User: My target is a bacterial NifU-family protein, possibly involved in forming or repairing iron-sulfur clusters. Where does my 94-residue minibinder sit on it?

Target: MSADLRELYQEIIIDHNRNPRHHYEMKEPTVQANGFNPLCGDKLTVYAKILGDVVTELSFVGCGCAISQASASLMTDSINGKTIKEAHELFHRFHRMLTQNEENQLHGMDKLAVLAGVKAYPARVKCATLAWHTLEAALNKDTRIVKTE

Starting binder: SESEEIIRLIERLMREAIRFAERGEISATDLDAYLFIAQMYINEIRNGESLLMVLRLLLRLLERLLEDIDLSPESRRIIEEFIRITRRKIRENQ

A model of the two together, with the target as the first chain:
Amino acid sequence: MSADLRELYQEIIIDHNRNPRHHYEMKEPTVQANGFNPLCGDKLTVYAKILGDVVTELSFVGCGCAISQASASLMTDSINGKTIKEAHELFHRFHRMLTQNEENQLHGMDKLAVLAGVKAYPARVKCATLAWHTLEAALNKDTRIVKTE
Amino acid sequence: SESEEIIRLIERLMREAIRFAERGEISATDLDAYLFIAQMYINEIRNGESLLMVLRLLLRLLERLLEDIDLSPESRRIIEEFIRITRRKIRENQ
């Protein structure tokens, strides 16, 4: 991986940590959930507004480390406006990028690809996935959506 | 060796960053971001990556730290010294 690409990755991680997107307590969410990583003590809350099967607004508060904050920020930026199905599909691909020996290019992951380096640091994988698991938990509380598999 | 010298330089920087946080000059999450990236560079040296490449990335990290963090004048002088050392090592490895 070239030095220019690695420099870009560090800048995106720093930016999303210092300037997190959609970083606020939502006034009237459709669903919310709390996430906690007992290994490092990271805590966050994810809020979602859902209209039909579309996540129309996604936000979070909290955190405890730079990786969880950058991942939560990137998540909200990536999922906002997508369907619940698209959100699950994106999380599945993101999770595979971090945990499996995938030789597929990081193509199609956009800014999320910057977190691919976390794979080398197993303790940080839980930090990077915390927000996504929390979103899944929030979505499972929406009784208007029947989960079939 | 040159690799060991550069690793020790990065480790010294990480210790100074921790002290900045203890004095309230940087936030816990900013500290964590910079420590994670610094550790990545140590690992790349240990994995045989180009020392010149790592030194250039380290220089950019130090410059970003000064751009983003409102350090005390004393702490700023410390980071400026790391920048000078890093620039010298870049010249020596060209």
């Amino acid at each position: 991986m070239s030095a220019d690409l690695r420099e870009l990755y560090q800048e995106i991680i720093i930016d999303h940590n210092r300037n997190p997107r959609h970083h606020y307590e939502m006034k009237e969410p459709t669903v919310q959930a709390n996430g906690f990583n007992p290994l490092c003590g990271d805590k966050l809350t994810v809020y979602a507004k859902i209209l039909g099967d579309v996540v129309t607004e996604l936000s979070f508060v909290g955190c405890g480390c730079a990786i969880s904050q950058a991942s939560a920020s990137l998540m909200t930026d990536s999922i906002n406006g997508k369907t619940i199905k698209e959100a699950h599909e994106l999380f599945h691909r993101f999770h595979r990028m971090l945990t499996q020996n995938e030789e597929n290019q990081l193509h199609g992951m956009d800014k999320l690809a910057v977190l691919a380096g976390v794979k080398a640091y197993p303790a940080r994988v839980k930090c990077a996935t915390l927000a996504w698991h929390t979103l899944e938990a929030a979505l499972n509380k929406d009784t208007r959506i029947v989960k079939t598999e | 060796s040159e690799s060991e010298e550069i690793i020790r330089l990065i480790e010294r920087l990480m210790r100074e960053a921790i002290r900045f946080a203890e004095r309230g000059e940087i936030s816990a999450t900013d500290l964590d971001a910079y420590l994670f990236i610094a550790q990545m560079y140590i690992n790349e040296i240990r994995n045989g990556e180009s020392l010149l490449m790592v030194l250039r990335l380290l220089l950019r990290l130090l410059e970003r730290l000064l751009e983003d963090i409102d350090l005390s004048p004393e702490s700023r002088r410390i980071i400026e010294e790391f920048i000078r050392i890093t620039r010298r090592k870049i010249r020596e490895n060209q």

Reply: It lies along a target helix running from Ala3 to Arg18, and reaches a patch formed by the target's Cys65, Ala66, Ile67, Tyr121 and Arg124. Binder helices 2 and 3 make the starting contacts. Every structure and outcome here is predicted, and none rests on measurement.

User: The starting binder is our working design. Does a variant with leucine in place of Tyr41 and tyrosine in place of Met53 bind better?

Reply: No, predicted binding declines sharply. On binder helix 2, Tyr41 hydrogen-bonds to target Gln10, which leucine's side chain cannot do. On helix 3, Met53 rests against target Ala3 and Arg6. The variant has no reliable placement, so its contacts are unknown.

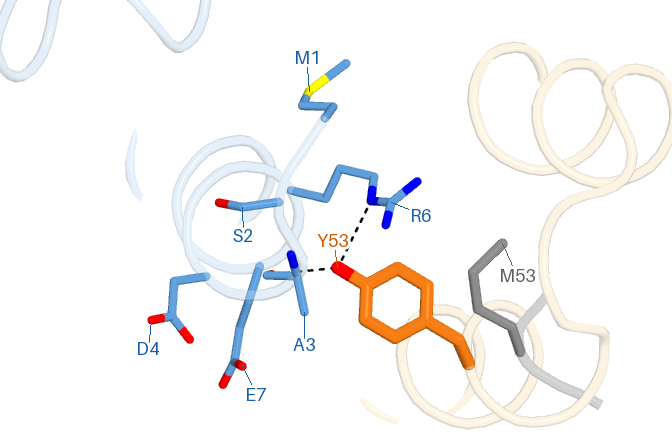
Tyrosine (orange) in place of binder Met53 (gray), with target residues including Ala3 and Arg6 in blue. The close-ups each come from a single predicted structure, whose polar contacts are dashed; some don't hold up in repeat predictions, and the text doesn't count them.

User: How do arginine in place of Gln39 and isoleucine in place of Asp68 change binding?

Reply: They erode predicted binding severely. Binder Gln39 only grazes target Tyr121, while Asp68, on helix 3, meets target Arg18 through packing and a backbone hydrogen bond. Removing an acid beside that arginine may hurt, but the new arrangement is too uncertain to tell.

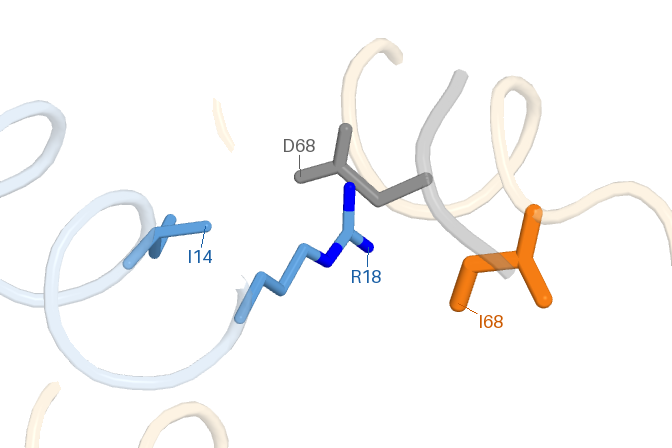
Isoleucine in place of binder Asp68, with target Ile14 and Arg18.

User: Is binding preserved, improved or reduced with valine in place of Asp32, methionine in place of Gln39 and tryptophan in place of Glu44?

Reply: Greatly reduced, in the prediction. Binder Asp32 forms a salt bridge with target Arg124 and hydrogen-bonds to the backbone of target Ala66, while binder Glu44 pairs with target Arg6. Uncharged replacements cannot keep those helix 2 bridges, which may be why no clear binding position emerges.

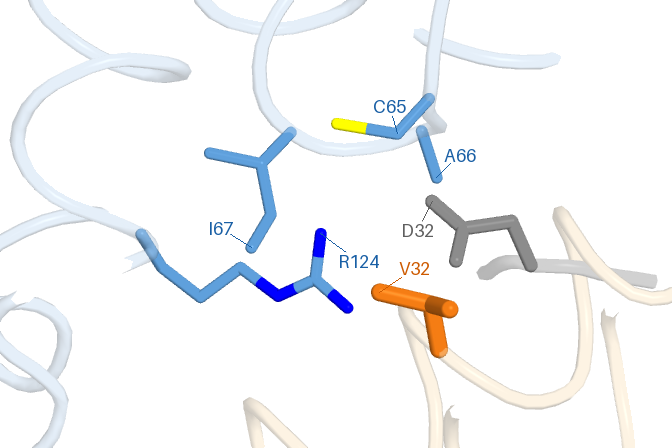
Valine in place of binder Asp32, with target Ala66 and Arg124.

User: Do arginine in place of Met53 and asparagine in place of Asp68 improve on the working design?

Reply: No, computed binding declines. These helix 3 mutations add a positive charge where methionine touches target Arg6 and remove a negative one beside target Arg18. Either could be unfavorable, though there is no dependable structure to check.

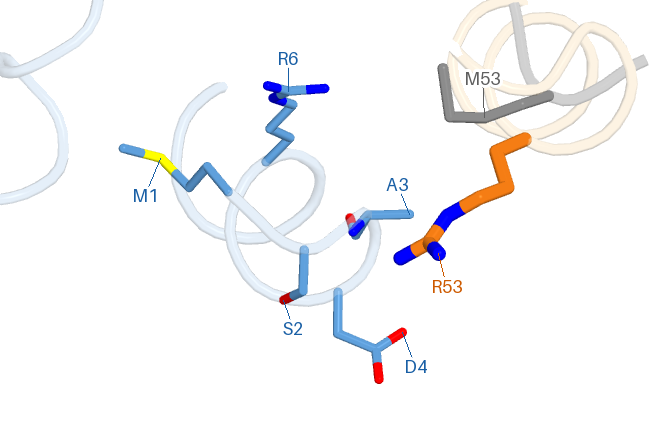
Arginine in place of binder Met53, with target Ala3, Asp4 and Arg6.

User: What is the effect of glutamate in place of Met53, valine in place of Arg60 and asparagine in place of Asp68?

Reply: They weaken predicted binding. Binder Arg60, on helix 3, forms salt bridges with target Glu7 and Glu11, which valine cannot replace. That is a plausible cost, but the variant's placement is unresolved and the other mutations may contribute.

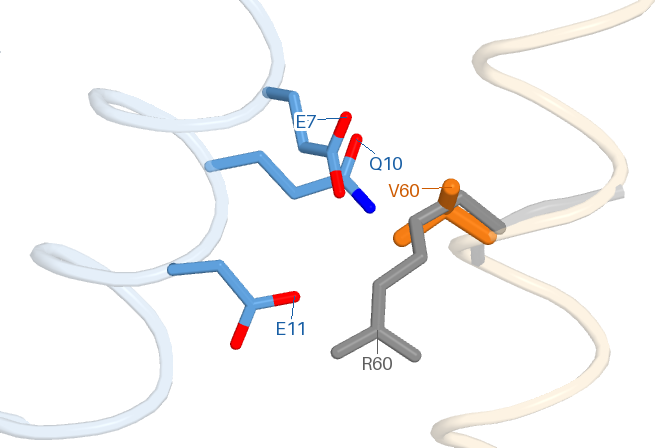
Valine in place of binder Arg60, with target Glu7, Gln10 and Glu11.

User: With arginine in place of both Tyr41 and Glu49, is binding preserved, improved or reduced?

Reply: Improved, as modelled, and this becomes the working design. Binder Arg41 keeps the hydrogen bond to target Gln10. Binder Arg49 lies against target Arg6, turning a salt bridge into a meeting of like charges. Elsewhere, binder Asn43 gains packing with target Tyr121, and binder Tyr34 leaves target Ile14. These contacts do not readily explain the gain.

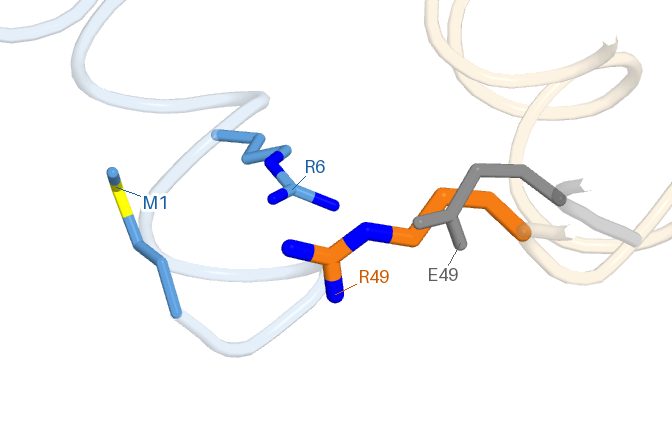
Arginine in place of binder Glu49, with target Met1 and Arg6.

User: Does binding improve with aspartate in place of Thr29, methionine in place of Phe36 and aspartate in place of Arg49?

Reply: No, predicted binding falls steeply, leaving no trustworthy complex. In the working design, Thr29 makes a backbone hydrogen bond with target Asn17, Arg49 touches target Arg6, and Phe36 nestles among target Ile67, Val118, Tyr121 and Arg124. Flexible methionine may fill that patch less well than a flat ring, although no variant isolates this mutation.

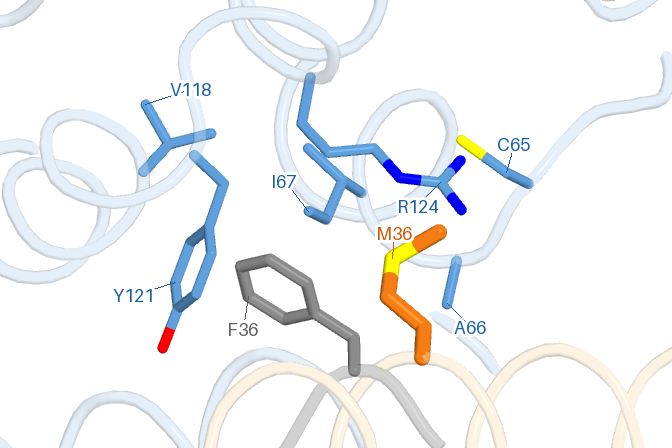
Methionine in place of binder Phe36, with target Ile67, Val118, Tyr121 and Arg124.

User: How do asparagine in place of Thr29 and leucine in place of Ile37 change binding?

Reply: They boost predicted binding greatly, and both join the working design. On helix 2, Asn29 keeps the backbone bond with target Asn17, hydrogen-bonds to the backbone of target Gly64 and touches target Cys65. Its amide seems suited to that loop. Binder Leu37, branching farther out than isoleucine, adds target Ile13 to its packing against target Gln10 and Ile14.

The binder also shifts and engages helix 1: its Glu2 pairs with target Arg6, its Leu9 rests on that arginine, and its Glu5 meets target Ala3. Binder Arg49 no longer holds its charge near target Arg6, though binder Asn43 and Leu57 lose some packing. The credit cannot be divided between the mutations.

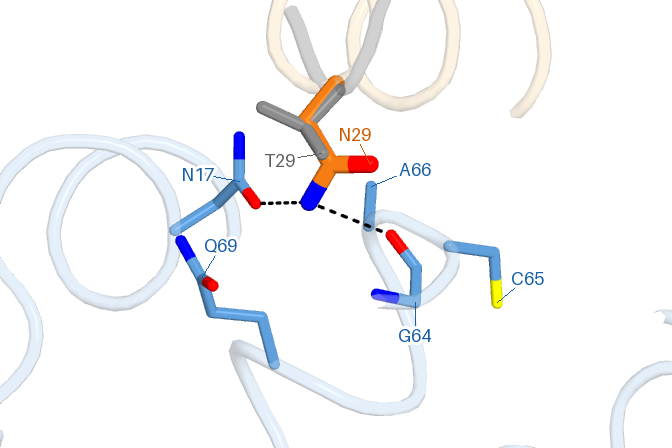
Asparagine in place of binder Thr29, with target Asn17, Gly64 and Cys65.

User: Is binding preserved, improved or reduced with tyrosine in place of Asn29 and tryptophan in place of Asp30?

Reply: Much reduced, by prediction. Binder Asn29 bonds to the target loop, while binder Asp30 hydrogen-bonds to target Asn17 and pairs with target Arg18. Bulky rings probably fit this polar corner poorly, but their positions cannot be established.

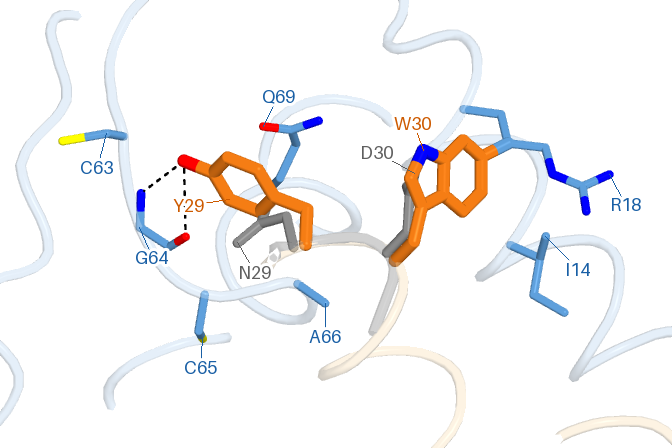
Tyrosine in place of binder Asn29 and tryptophan in place of Asp30, with target Arg18, Gly64 and Cys65.

User: Does glutamate in place of both Asp30 and Lys89 improve on the working design?

Reply: No, modelled binding declines. Binder Glu30 keeps the salt bridge to target Arg18 but loses packing there and the hydrogen bond to target Asn17. Position 89, on binder helix 4, makes no lasting contact either way. The binder shifts, trading helix 1 contacts with target Ala3 and Arg6 for packing by its Met53.

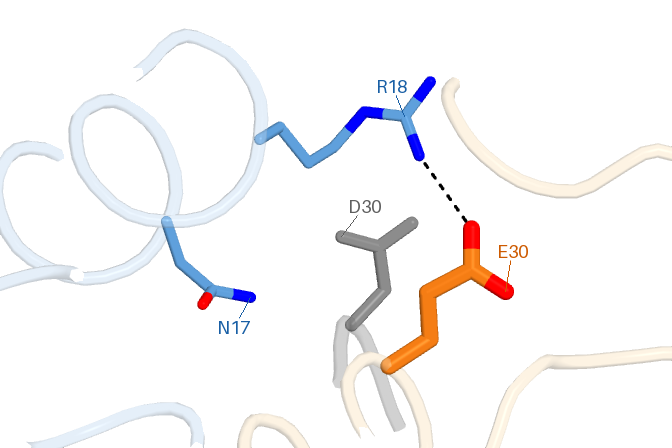
Glutamate in place of binder Asp30, with target Asn17 and Arg18.

User: What happens with aspartate in place of Ser3 and glutamate in place of both Asp30 and Gln39?

Reply: Predicted binding strengthens, and all three enter the working design. Binder Glu30 lies against target Asn17 and Arg18, keeping the salt bridge. Binder Asn29 exchanges its bond with target Asn17 for one with target Gln69. Binder Glu39 touches target Tyr121 as glutamine does, and binder position 3 still has no stable contact. Since Glu30 also appears in the preceding, weaker variant, it cannot simply take the credit.

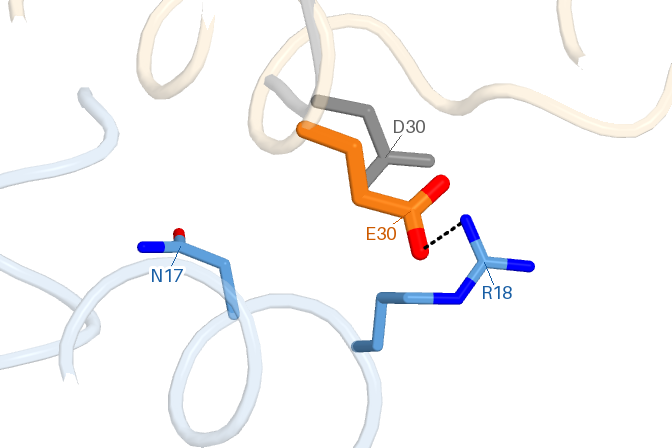
Glutamate in place of binder Asp30, with target Asn17 and Arg18.

User: Is binding preserved, improved or reduced with alanine in place of Leu9, threonine in place of Arg12 and glutamate in place of Arg41?

Reply: Heavily reduced, as computed. The shorter helix 1 side chains lose Leu9's packing against target Arg6 and Glu7, and Arg12's salt bridge to target Glu7. Binder Glu41 pairs with target Arg6 but releases target Gln10. The binder moves and sheds further helix 1 contacts, for which the new charge pair apparently cannot compensate.

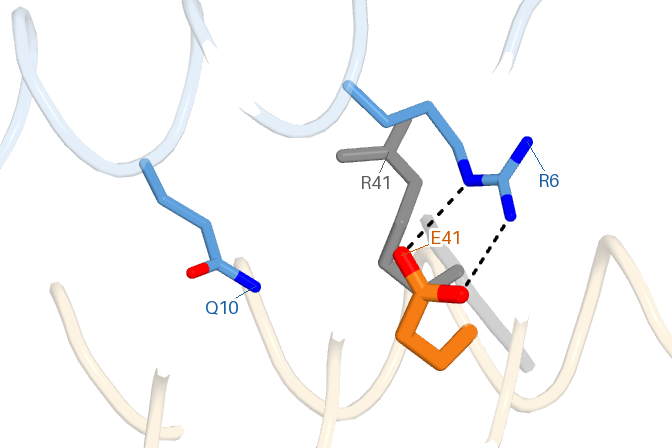
Glutamate in place of binder Arg41, with target Arg6 and Gln10.

User: Do serine in place of Asn29 and aspartate in place of Glu30 improve binding?

Reply: No, predicted binding is on a par, so the working design stays. Binder Ser29 hydrogen-bonds to target Asn17 instead of target Gly64 and Gln69. Binder Asp30 also bonds to that asparagine and keeps the bridge to target Arg18. One polar network seems to substitute for another.

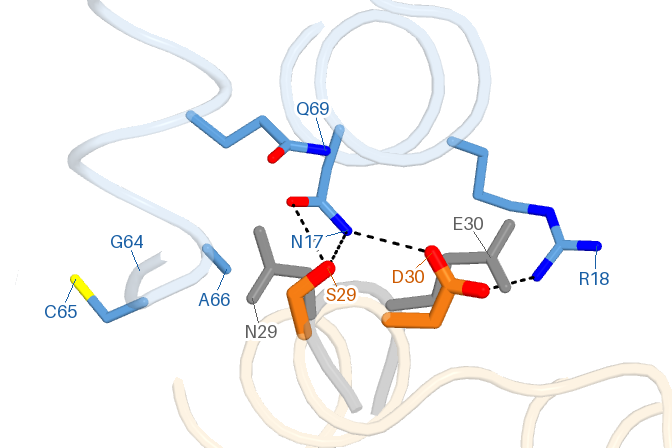
Serine in place of binder Asn29 and aspartate in place of Glu30, with target Asn17, Arg18, Gly64 and Gln69.

User: How do leucine in place of Phe20 and serine in place of Leu57 change binding?

Reply: They erode expected binding severely. On helix 1, Phe20 lies against target Arg18, a contact leucine loses. On helix 3, Ser57 gains a backbone hydrogen bond with target Gln10, where Leu57 has no regular partner. The binder also repositions, losing helix 1 contacts with target Ala3 and Arg6, which may outweigh that gain.

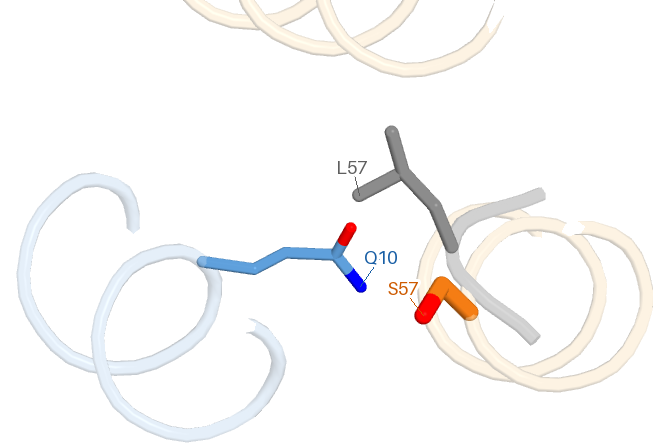
Serine in place of binder Leu57, with target Gln10 and the old binder overlaid on the new pose.

User: With lysine in place of Leu9 and aspartate in place of Glu30, is binding preserved, improved or reduced?

Reply: Sharply reduced, in the prediction. Binder Lys9 only brushes target Ala3, Asp4 and Glu7, giving up leucine's packing, and binder Glu2, Glu5 and Leu13 lose contacts too. Binder Asp30 still engages target Asn17 and Arg18 and is tolerated alongside Ser29, so lysine is the likelier cause.

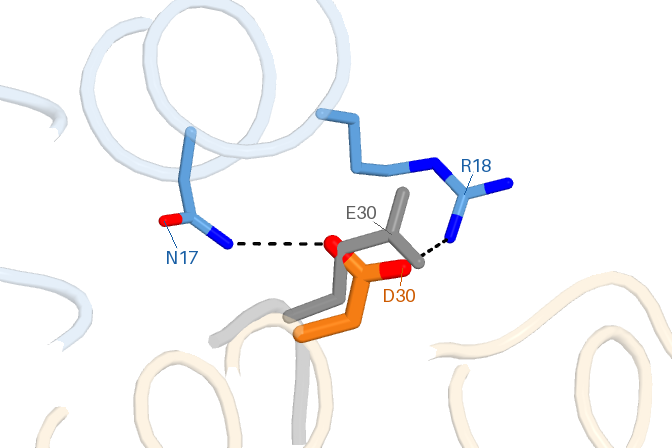
Aspartate in place of binder Glu30, with target Asn17 and Arg18.

User: Does the variant with tyrosine in place of Leu13 and leucine in place of Asn29 bind better?

Reply: No, computed binding drops steeply, with no credible placement. On helix 1, Leu13 sits against target Gln10, where tyrosine may be too large. Leucine at binder position 29 lacks the amide for hydrogen bonding to target Gly64 and Gln69. Either could be responsible.

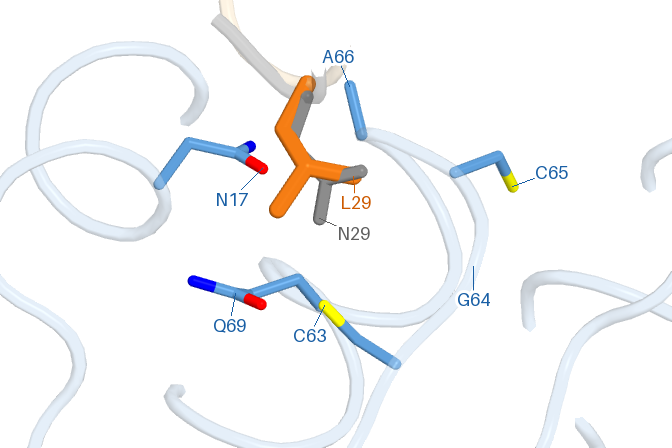
Leucine in place of binder Asn29, with target Asn17, Gly64 and Gln69.

User: What do arginine in place of Phe20 and tyrosine in place of Arg41 do to binding?

Reply: They greatly weaken predicted binding. Binder Arg20 replaces ring packing with a like charge beside target Arg18, and binder Glu5 loses target Ala3. Binder Tyr41 still touches target Arg6 and hydrogen-bonds to target Gln10, though it no longer packs there. Repulsion at position 20 is a reasonable suspect, but tyrosine may contribute.

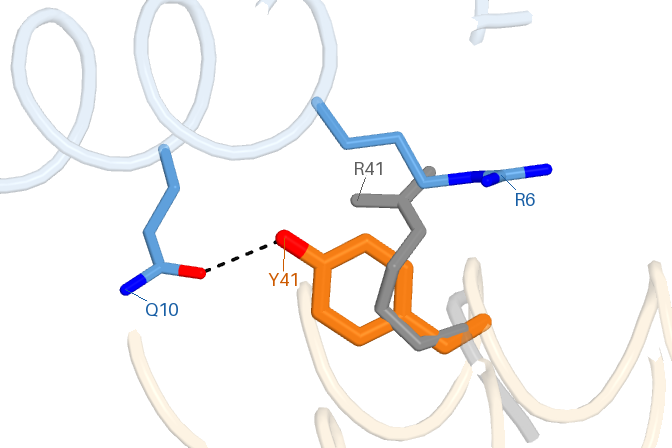
Tyrosine in place of binder Arg41, with target Arg6 and Gln10.

User: Which design is best overall?

Reply: The working design carrying Asp3, Asn29, Glu30, Leu37, Glu39, Arg41 and Arg49. It is predicted to bind far better than the start, with a confidently modelled interface.

Final binder: SEDEEIIRLIERLMREAIRFAERGEISANELDAYLFLAEMRINEIRNGRSLLMVLRLLLRLLERLLEDIDLSPESRRIIEEFIRITRRKIRENQ

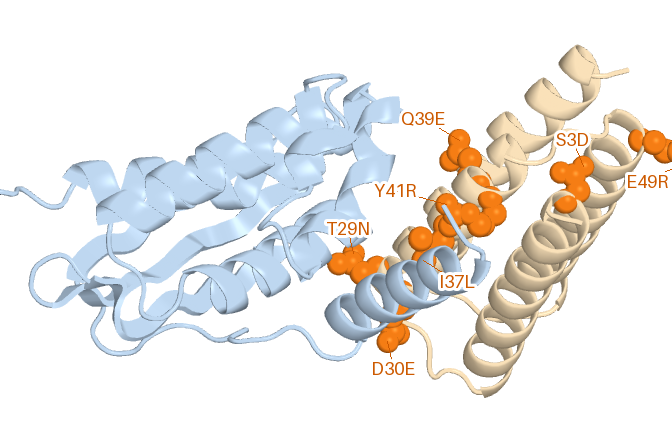
The final complex, with the target pale blue, the binder pale orange and side chains that differ from the start as orange spheres.

User: What does this target want from a binder?

Reply: The predictions favor a hydrophobic center on binder helix 2: Phe36 against target Ile67 and Tyr121, Leu37 against target Ile13 and Ile14, and Met40 against target Gly117 and Tyr121. Around it, acids at binder positions 30, 32 and 44 pair with target Arg18, Arg124 and Arg6, respectively. Binder position 29 suits a small, neutral hydrogen-bonding side chain such as asparagine or serine, and binder Arg41 supplies a bond to target Gln10.

They also favor an engaged helix 1, with leucines at 9 and 13, an aromatic ring at 20, and its Glu2 and Arg12 pairing with target Arg6 and Glu7. They disfavor bulky or nonpolar residues at binder position 29, positive charge at 9 or 20, and stripping the interface acids from helix 2. Because every variant combines mutations, these preferences remain inferences.